The starting design is a nanobody modelled against a DUF3427 domain-containing protein from Methanogenium.

Target sequence: MNTSESLNLFSLYSRNDLKKLFQIEDATINNGIFKPKGHSSVWLFVTKNKTLDRTNYYDDLSDRKLTFEGQTAGRTDGMILDHEEDGNEIILFYREKRDEHPKYAFKYCGRFQYVSHSRDKPKRFDLHAMDLGVSDS

Starting nanobody: QVQLQESGGGLVQPGGSLRLSCIASGRIDSTFLFGWFRQVPGKERTFVSGIERDTDSTYYVNSVKGRFTISRDRAKNTVYLQMNSLKPEDTAVYYCAAIGRNLVTMYWGQGTQVTVSS

Modelled complex:
């Protein structure tokens, strides 16, 4: 099931809201990259990186483009790299600060498509929004 | 930094029409999308329709496709929502919004009530 069909674009969702809505008991929902069992969706939970603690890359969303770092050891890279082949949508829950919204919620920003990556452990992924600014409708 | 002023709400019978207007002012050059949201009491605001500032590309939720049309007059900095074939389920406070390029920064108008009842 494509979980995007049950979500409202630009609405706020906490992890607890999503657990209730989709009956999730799997504690890995607390990770940044999560695939709910029995669904055809990969969920990205991205907080804009607000500290200058690393290289020249931060988790960031601008102009329909998402850049983010994957899991450090690469254990979830396949969920992103192979999402089209596996028949999975990628959907984005984004916030600019951890406590920006009540209950540490994220804004649902719609579906995203894998475009490219660089580096390794962690990989840096570039994704583009599919629900906004799509040409050739 | 973006100010929004809605108008055009009111009471209408099922099947009727209304046209909402939203005048935008301030720093609108940082806006990616102008949108209409609606809110019924006890629920969150939900996205209805949007129009991109740069391209005028339009978006609609499925429940309003074919009935609602978003448009804008760039010279007047005004966004319109033409609402036709109105249903009781469309009853809500309608808010104009300016959505930033990060898709999460939002500026809101004060809202205008639309009531669809016989």
């Amino acid at each position: 099931m494509n979980t995007s069909e049950s979500l409202n674009l630009f609405s706020l969702y906490s992890r607890n809201d999503l657990k209730k809505l989709f009956q999730i008991e799997d504690a890995t929902i607390n990770n940044g990259i999560f695939k709910p069992k029995g669904h055809s969706s990969v969920w990205l939970f991205v907080t804009k990186n607000k500290t200058l603690d690393r290289t020249n890359y931060y988790d960031d969303l601008s102009d329909r483009k998402l850049t983010f770092e994957g899991q450090t050891a690469g254990r979830t890279d396949g969920m992103i790299l192979d999402h089209e082949e596996d028949g999975n949508e990628i959907i984005l829950f984004y916030r600019e600060k951890r406590d920006e919204h009540p209950k540490y919620a994220f804004k649902y920003c719609g579906r995203f498509q894998y475009v490219s990556h660089s580096r390794d452990k962690p990989k840096r992924f570039d994704l583009h929004a599919m629900d906004l600014g799509v040409s050739d409708s | 930094q973006v100010q929004l002023q809605e108008s055009g709400g009111g009471l209408v019978q099922p099947g009727g029409s209304l046209r909402l207007s939203c005048i935008a002012s301030g720093r609108i050059d940082s806006t990616f999308l102008f949108g209409w949201f609606r809110q019924v009491p006890g629920k969150e605001r939900t996205f209805v329709s949007g129009i991109e500032r740069d391209t005028d590309s339009t978006y609609y939720v499925n429940s309003v496709k074919g009935r609602f049309t978003i448009s804008r007059d760039r010279a007047k900095n005004t966004v319109y929502l033409q609402m036709n074939s109105l249903k009781p389920e469309d009853t809500a406070v309608y808010y104009c919004a300016a959505i930033g390029r990060n898709l999460v920064t939002m500026y809101w108008g004060q809202g205008t009530q639309v009531t669809v009842s016989s």

The binder's Leu33, Phe37, Phe47, Ile99 and Met106 gather around the target's Phe10. Its CDR3 loop also reaches the target's Leu61, Asp63, Glu96 and Cys109, while CDR1 rests on the target's Arg64 and Leu132. Numbering is sequential along each chain and follows no antibody scheme. All structures here are predicted, and every effect comes from comparing computed interfaces, with nothing measured.

## Variant 1: L33D/L103F

The binder's Leu33, in CDR1, lies against the target's Phe10, and its Leu103, in CDR3, meets the target's Leu61, Cys109 and Leu132. Think of L33D/L103F as a predicted upgrade to binding. It becomes the running best.

Asp33 forms a salt bridge with the target's Arg64. Phe103 loses Leu132 but adds the target's Phe10, Arg64 and Ala129, plus a backbone hydrogen bond to Lys107. Charge pairing and fuller packing may both help, even though the binder's Phe32 loses its contacts.

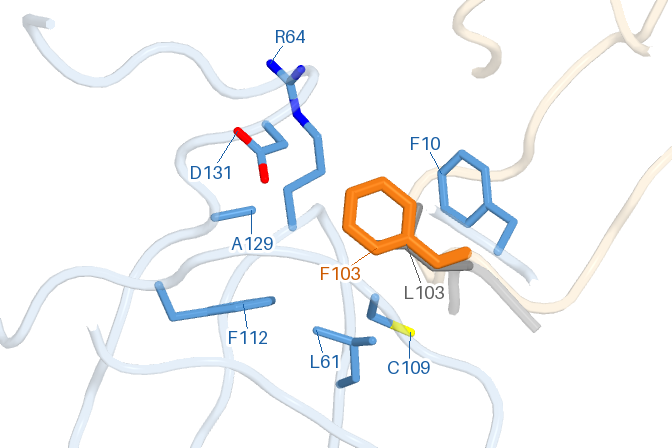
L103F among the target's Phe10, Leu61, Arg64 and Cys109, with the old side chain gray, the new one orange and target residues blue. Here and below, any dashes link polar atoms that lie close in one sampled model; the text follows the consensus of the predictions, so the two can differ.

## Variant 2: D33H/G50I

The binder's Asp33 pairs with the target's Arg64, and its Gly50, in CDR2, grazes the target's Leu132. The predicted binding verdict on D33H/G50I: much worsened.

His33 finds no steady partner, Ile50 presses on the target's Phe10 and Leu132, and the pose shifts. The binder's Glu52 also loses a salt bridge to Arg64. Lost charge pairing, crowding or both could be responsible.

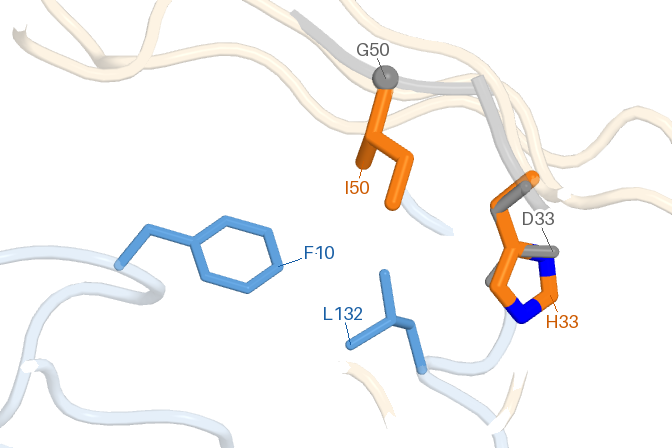
G50I and D33H near the target's Phe10 and Leu132, with the old binder laid onto the new pose.

## Variant 3: R53Y/Y59I

In CDR2, Arg53 has no lasting target contact, while Tyr59 rests on the target's Leu9 and Asp131. With R53Y/Y59I, the binder is predicted to hold the target more firmly. Both swaps join L33D/L103F in the running best.

Tyr53 only brushes the target's Arg64, Ile59 keeps the Asp131 contact, and the binder's Phe103 now reaches the target's Leu132. Removing a positive charge near Arg64 may help, as may a smaller side chain at 59.

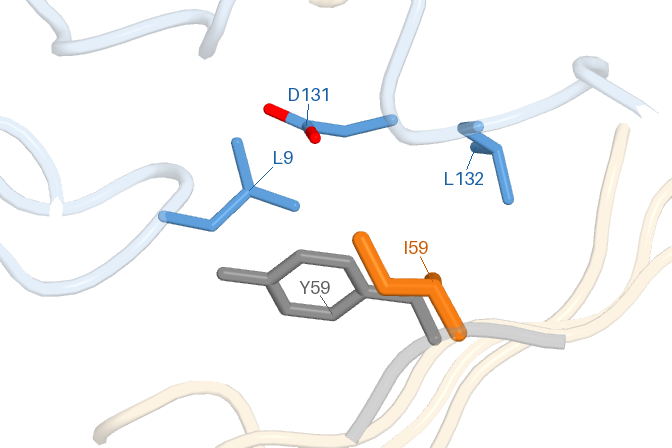
Y59I beside the target's Leu9, Asp131 and Leu132.

## Variant 4: E52N/I59R

The binder's Glu52 pairs with the target's Arg64 and touches Gly133, while its Ile59 sits on the target's Asp131. Flagging E52N/I59R: probably indistinguishable from the running best in predicted binding. Neither swap is kept.

Asn52 hydrogen-bonds to Arg64 and the Gly133 backbone. Salt bridges form from Arg59 to Asp131 and from the binder's Asp54 to Arg64, plausibly offsetting the one given up.

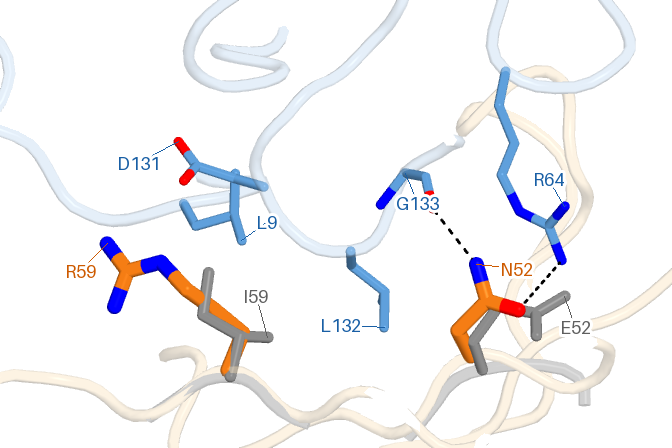
E52N and I59R with the target's Arg64, Asp131 and Gly133.

## Variant 5: I99V/F103L

In CDR3, Ile99 touches the target's Phe10, and Phe103 nestles among the target's Phe10, Leu61, Arg64, Cys109, Ala129 and Leu132. Think of I99V/F103L as a large downgrade to predicted binding.

Val99 still meets Phe10, but Leu103 keeps only Leu61 and Cys109. Leucine probably underfills this pocket, though the shorter valine may share the blame.

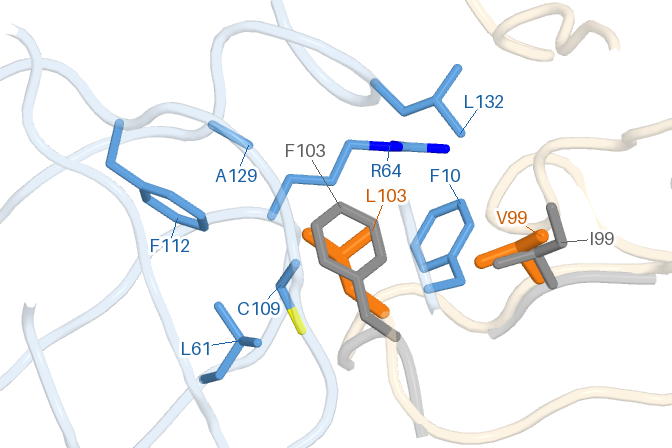
F103L and I99V among the target's Phe10, Leu61, Cys109 and Leu132.

## Variant 6: D33N/E52Y

The binder's Asp33 and Glu52 both form salt bridges with the target's Arg64. The computed binding verdict on D33N/E52Y: sharply worsened.

Asn33 makes no steady contact, while Tyr52 lies against Arg64 and hydrogen-bonds to the target's backbone at Leu132 and Gly133. The binder's Asp54 picks up a salt bridge to Arg64, but apparently cannot replace the two acids.

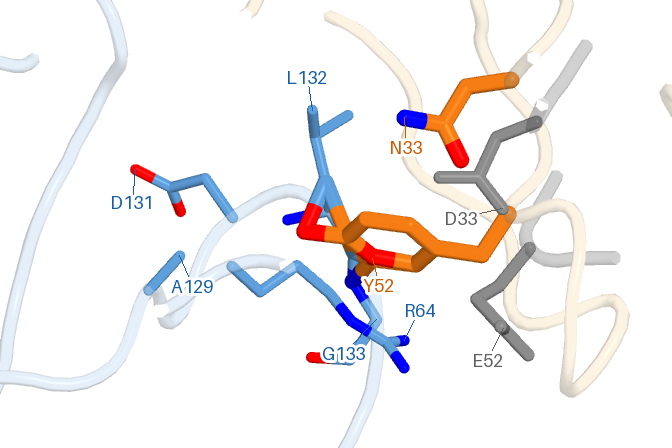
E52Y and D33N near the target's Arg64, Leu132 and Gly133.

## Variant 7: G50P/Y53H

The binder's Gly50 and Tyr53 only skim the target, at Leu132 and Arg64 respectively. With G50P/Y53H, the binder is expected to hold the target far less firmly.

Pro50 settles against Leu132, and His53 has no stable partner. These contacts do not explain so large a drop. Proline restricts the backbone and removes a hydrogen-bond donor, so it may strain the base of CDR2.

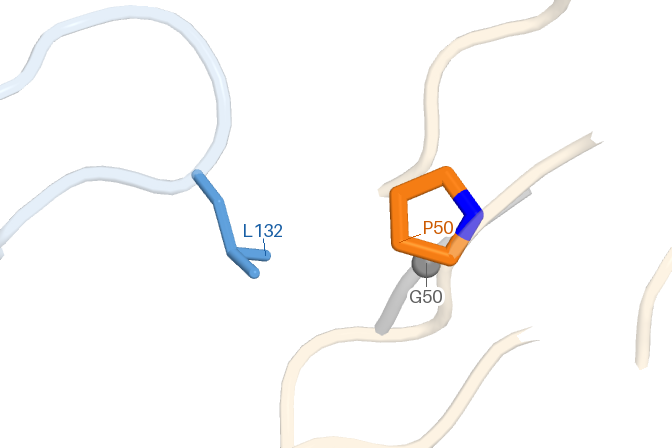
G50P next to the target's Leu132.

## Variant 8: I51L/S57N

In CDR2, Ile51 grazes the target's Leu132, and Ser57 skims the target's Gly133 to Ser135. Flagging I51L/S57N: predicted binding is probably level with the running best, which stays in place.

Leu51 remains marginal, and Asn57 has no steady contact. Both positions seem too peripheral for such mild swaps to matter.

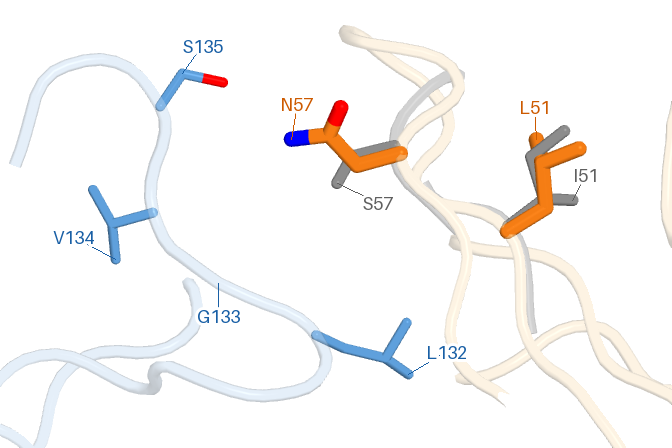
S57N and I51L along the target's Leu132, Gly133, Val134 and Ser135.

## Variant 9: I59L/I99T

The binder's Ile59 and Ile99 rest on the target's Asp131 and Phe10 respectively. Think of I59L/I99T as a steep downgrade to modelled binding.

No reliable pose emerges, so there are no new contacts to read. A polar threonine may suit the hydrophobic cluster around Phe10 poorly, but its effect cannot be separated from that of Leu59.

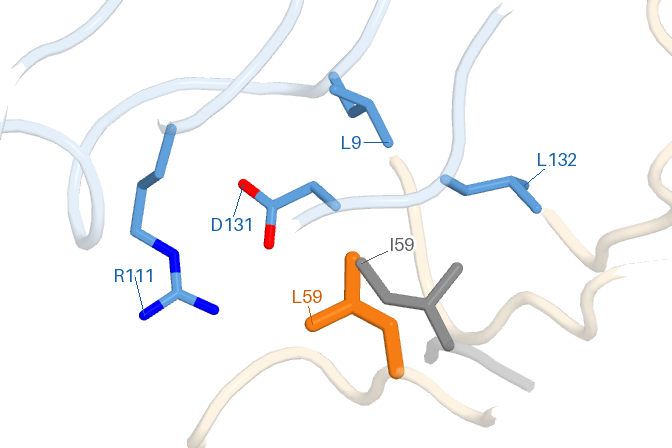
I59L with the target's Leu9, Arg111, Asp131 and Leu132.

## Variant 10: G50M/M106W

The binder's Gly50 lightly touches the target's Leu132, and its Met106, in CDR3, leans on the target's Phe10. The predicted binding verdict on G50M/M106W: greatly worsened.

Both new side chains contact Phe10, and Met50 also meets Leu132. However, the binder's Ile99 loses Phe10, and its Arg101 loses a backbone hydrogen bond to the target's Asp63. The added bulk probably displaces useful neighbours.

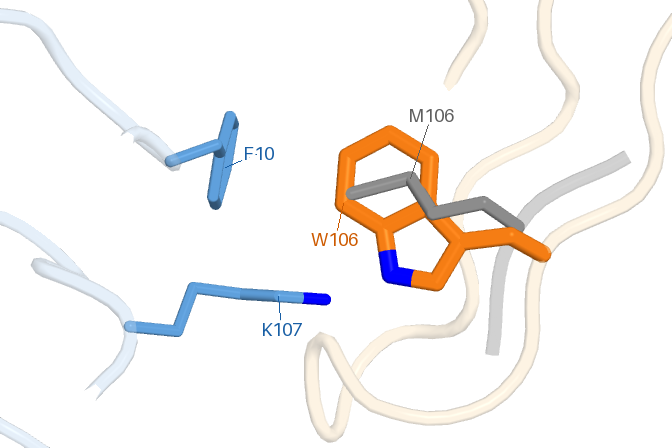
M106W beside the target's Phe10 and Lys107.

## Variant 11: I51V/I99V

The binder's Ile51 just reaches the target's Leu132, while its Ile99 sits against the target's Phe10. With I51V/I99V, the binder is predicted to hold the target less firmly.

Val51 stays at the margin, and Val99 touches both Phe10 and Leu132, so the contacts show no obvious loss. Each swap removes a carbon, which might loosen packing at the interface or within the nanobody.

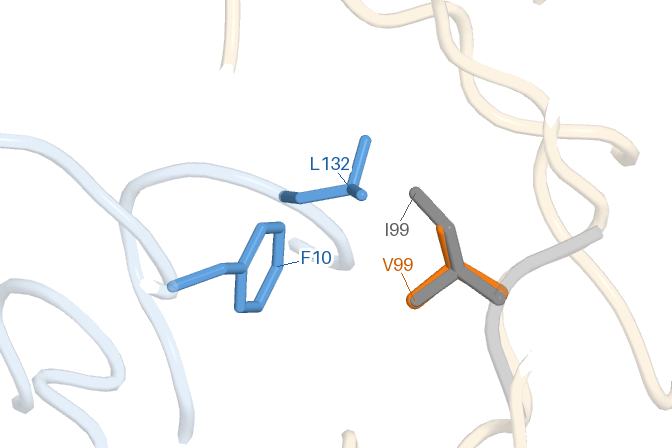
I99V with the target's Phe10 and Leu132.

## Variant 12: I59T/I99V

Here the binder's Ile59, on the target's Asp131, changes along with its Ile99, on the target's Phe10. Flagging I59T/I99V: probably looser than the running best, as modelled.

Thr59 adds a hydrogen bond to the Asp131 backbone, and Val99 again meets the target's Phe10 and Leu132. The recurring decline with I99V suggests that isoleucine fits better, although this swap is never tested alone.

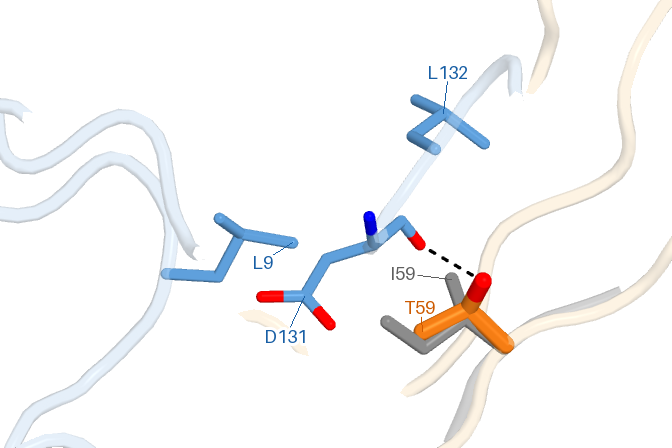
I59T near the target's Leu9, Asp131 and Leu132.

## Variant 13: S57D/F103Y

The binder's Ser57 skirts the target's Gly133 to Ser135, and its Phe103 fills the pocket by the target's Leu61 and Cys109. Think of S57D/F103Y as a predicted downgrade to binding.

Asp57 only grazes Ser135. Tyr103 keeps most of the ring's contacts but trades packing on the target's Leu132 for a hydrogen bond to its backbone. Burying a hydroxyl may cost more than that bond returns, and the new charge at 57 could also contribute.

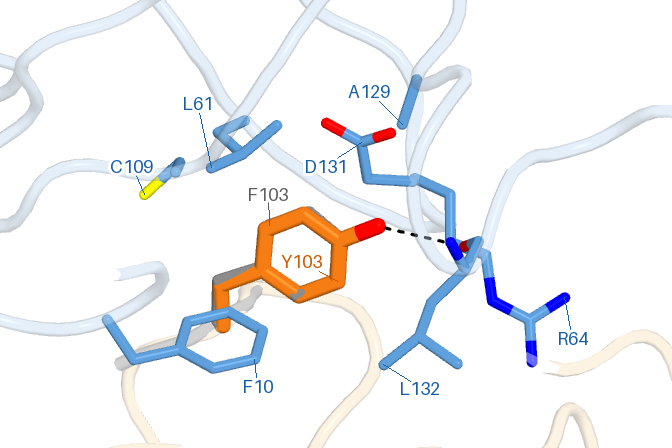
F103Y among the target's Phe10, Leu61, Cys109 and Leu132.

## Variant 14: D33Y/N102L

The binder's Asp33 pairs with the target's Arg64, while its Asn102, in CDR3, brushes the target's Leu61, Ser62, Tyr94 and Glu96. The computed binding verdict on D33Y/N102L: much worsened.

The binder cannot be placed with confidence. Tyrosine cannot supply the salt bridge, and leucine brings a hydrophobic group to a largely polar patch, so either swap could be at fault.

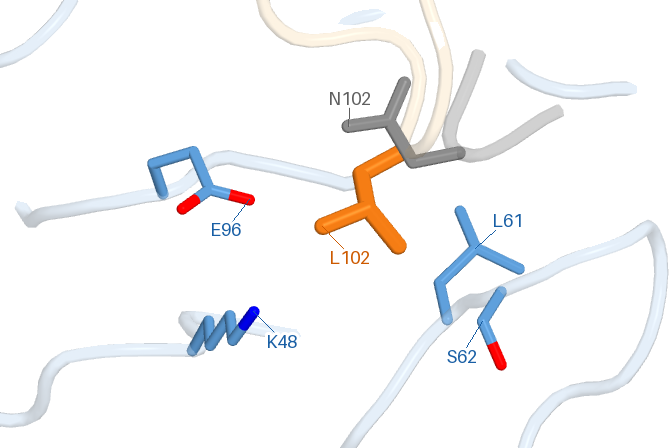
N102L with the target's Lys48, Leu61, Ser62 and Glu96.

## Variant 15: N102Y/F103Y

The binder's Asn102 lies lightly by the target's Ser62 and Glu96, and its Phe103 occupies the neighbouring pocket. With N102Y/F103Y, the binder's predicted hold on the target is far weaker.

The pose is too uncertain to interpret. Because Tyr103 still docks in variant 13, the bulky ring at 102 is a plausible source of the extra damage.

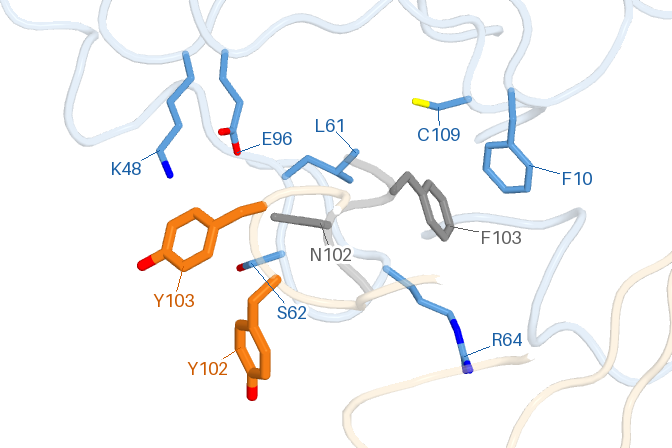
F103Y and N102Y near the target's Phe10, Leu61, Ser62 and Glu96, with the variant laid onto the earlier design's pose.

## Variant 16: S57F/V104I

The binder's Ser57 sits at the edge of the interface, and its Val104, in CDR3, rests on the target's Tyr94 and Glu96. Flagging S57F/V104I: probably no different from the running best in computed binding. Neither swap is carried forward.

Phe57 scarcely reaches the target's Asp131, while Ile104 keeps valine's partners and adds the target's Lys107. There seems to be room for an extra carbon here, with no evident reward.

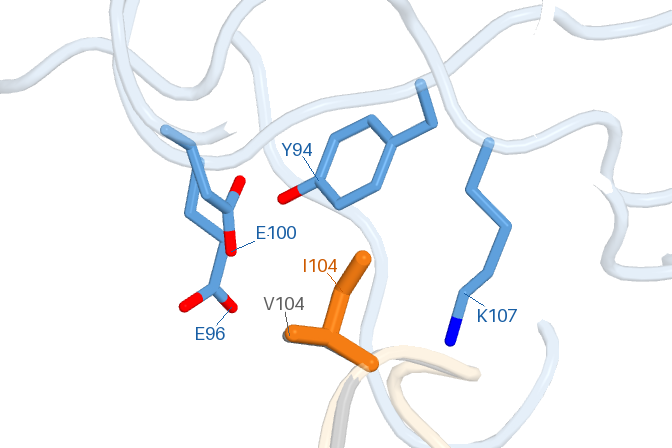
V104I beside the target's Tyr94, Glu96 and Lys107.

## Variant 17: D33K/R101Y

The binder's Asp33 pairs with the target's Arg64. Its Arg101, in CDR3, forms a salt bridge with the target's Asp63 and backbone hydrogen bonds with both Asp63 and Arg64. Think of D33K/R101Y as a major downgrade to expected binding.

No trustworthy pose results. Lys33 would likely repel Arg64, and Tyr101 lacks the charge to pair with Asp63.

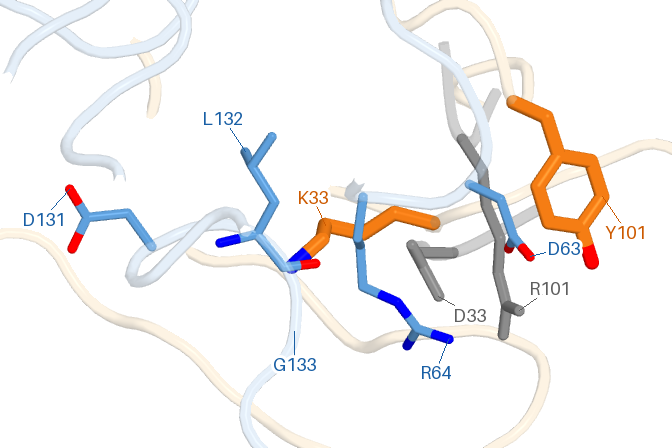
R101Y and D33K with the target's Asp63, Arg64 and Leu132.

## Variant 18: N102L/F103L

The binder's Asn102 skims the patch around the target's Glu96, and its Phe103 spans the pocket lined by the target's Phe10, Leu61 and Leu132. The predicted binding verdict on N102L/F103L: severely worsened.

Again the placement is unreliable. Leu103 still docks in variant 5, which suggests that losing the small, polar Asn102 compounds the cost of an underfilled pocket.

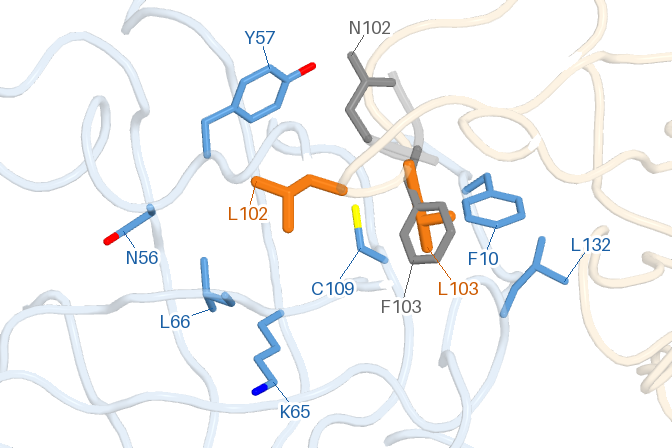
F103L and N102L with the target's Phe10, Cys109 and Leu132.

## The resulting design

The overall best is variant 3, which carries L33D/R53Y/Y59I/L103F. Its interface is modelled with confidence, and its predicted binding is far better than that of the starting design.

Final sequence: QVQLQESGGGLVQPGGSLRLSCIASGRIDSTFDFGWFRQVPGKERTFVSGIEYDTDSTIYVNSVKGRFTISRDRAKNTVYLQMNSLKPEDTAVYYCAAIGRNFVTMYWGQGTQVTVSS

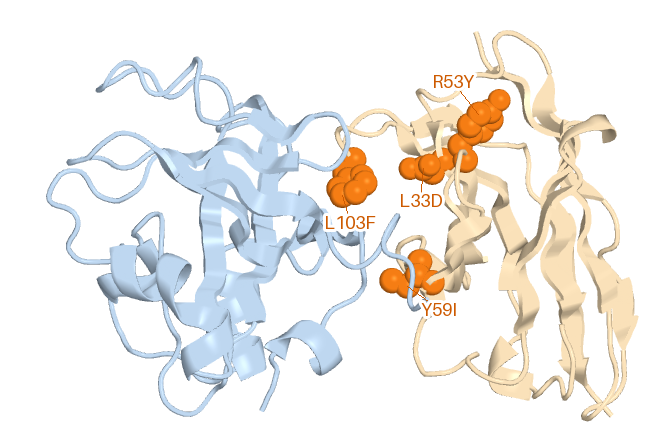
The whole final complex, with the target pale blue, the binder pale orange and the side chains that differ from the start as orange spheres.

Because swaps always come in pairs, the preference at any one position is an inference. The predictions favor a snug hydrophobic core, with the binder's Phe37, Phe47, Ile99 and Met106 around the target's Phe10. At binder position 103, they favor phenylalanine over leucine or tyrosine for the pocket lined by the target's Leu61, Cys109, Ala129 and Leu132.

Beside that core, they favor matched charges: the binder's Asp33 and Glu52 facing the target's Arg64, and its Arg101 facing the target's Asp63. Tyr53 and Ile59 do well together in the binder. There is some latitude at its positions 51, 57 and 104, and E52N is tolerated alongside I59R.

The predictions argue against removing the binder's acid at 33, replacing Gly50 with a bulky or rigid residue, shortening Ile99, or putting leucine or tyrosine in place of the small, polar Asn102.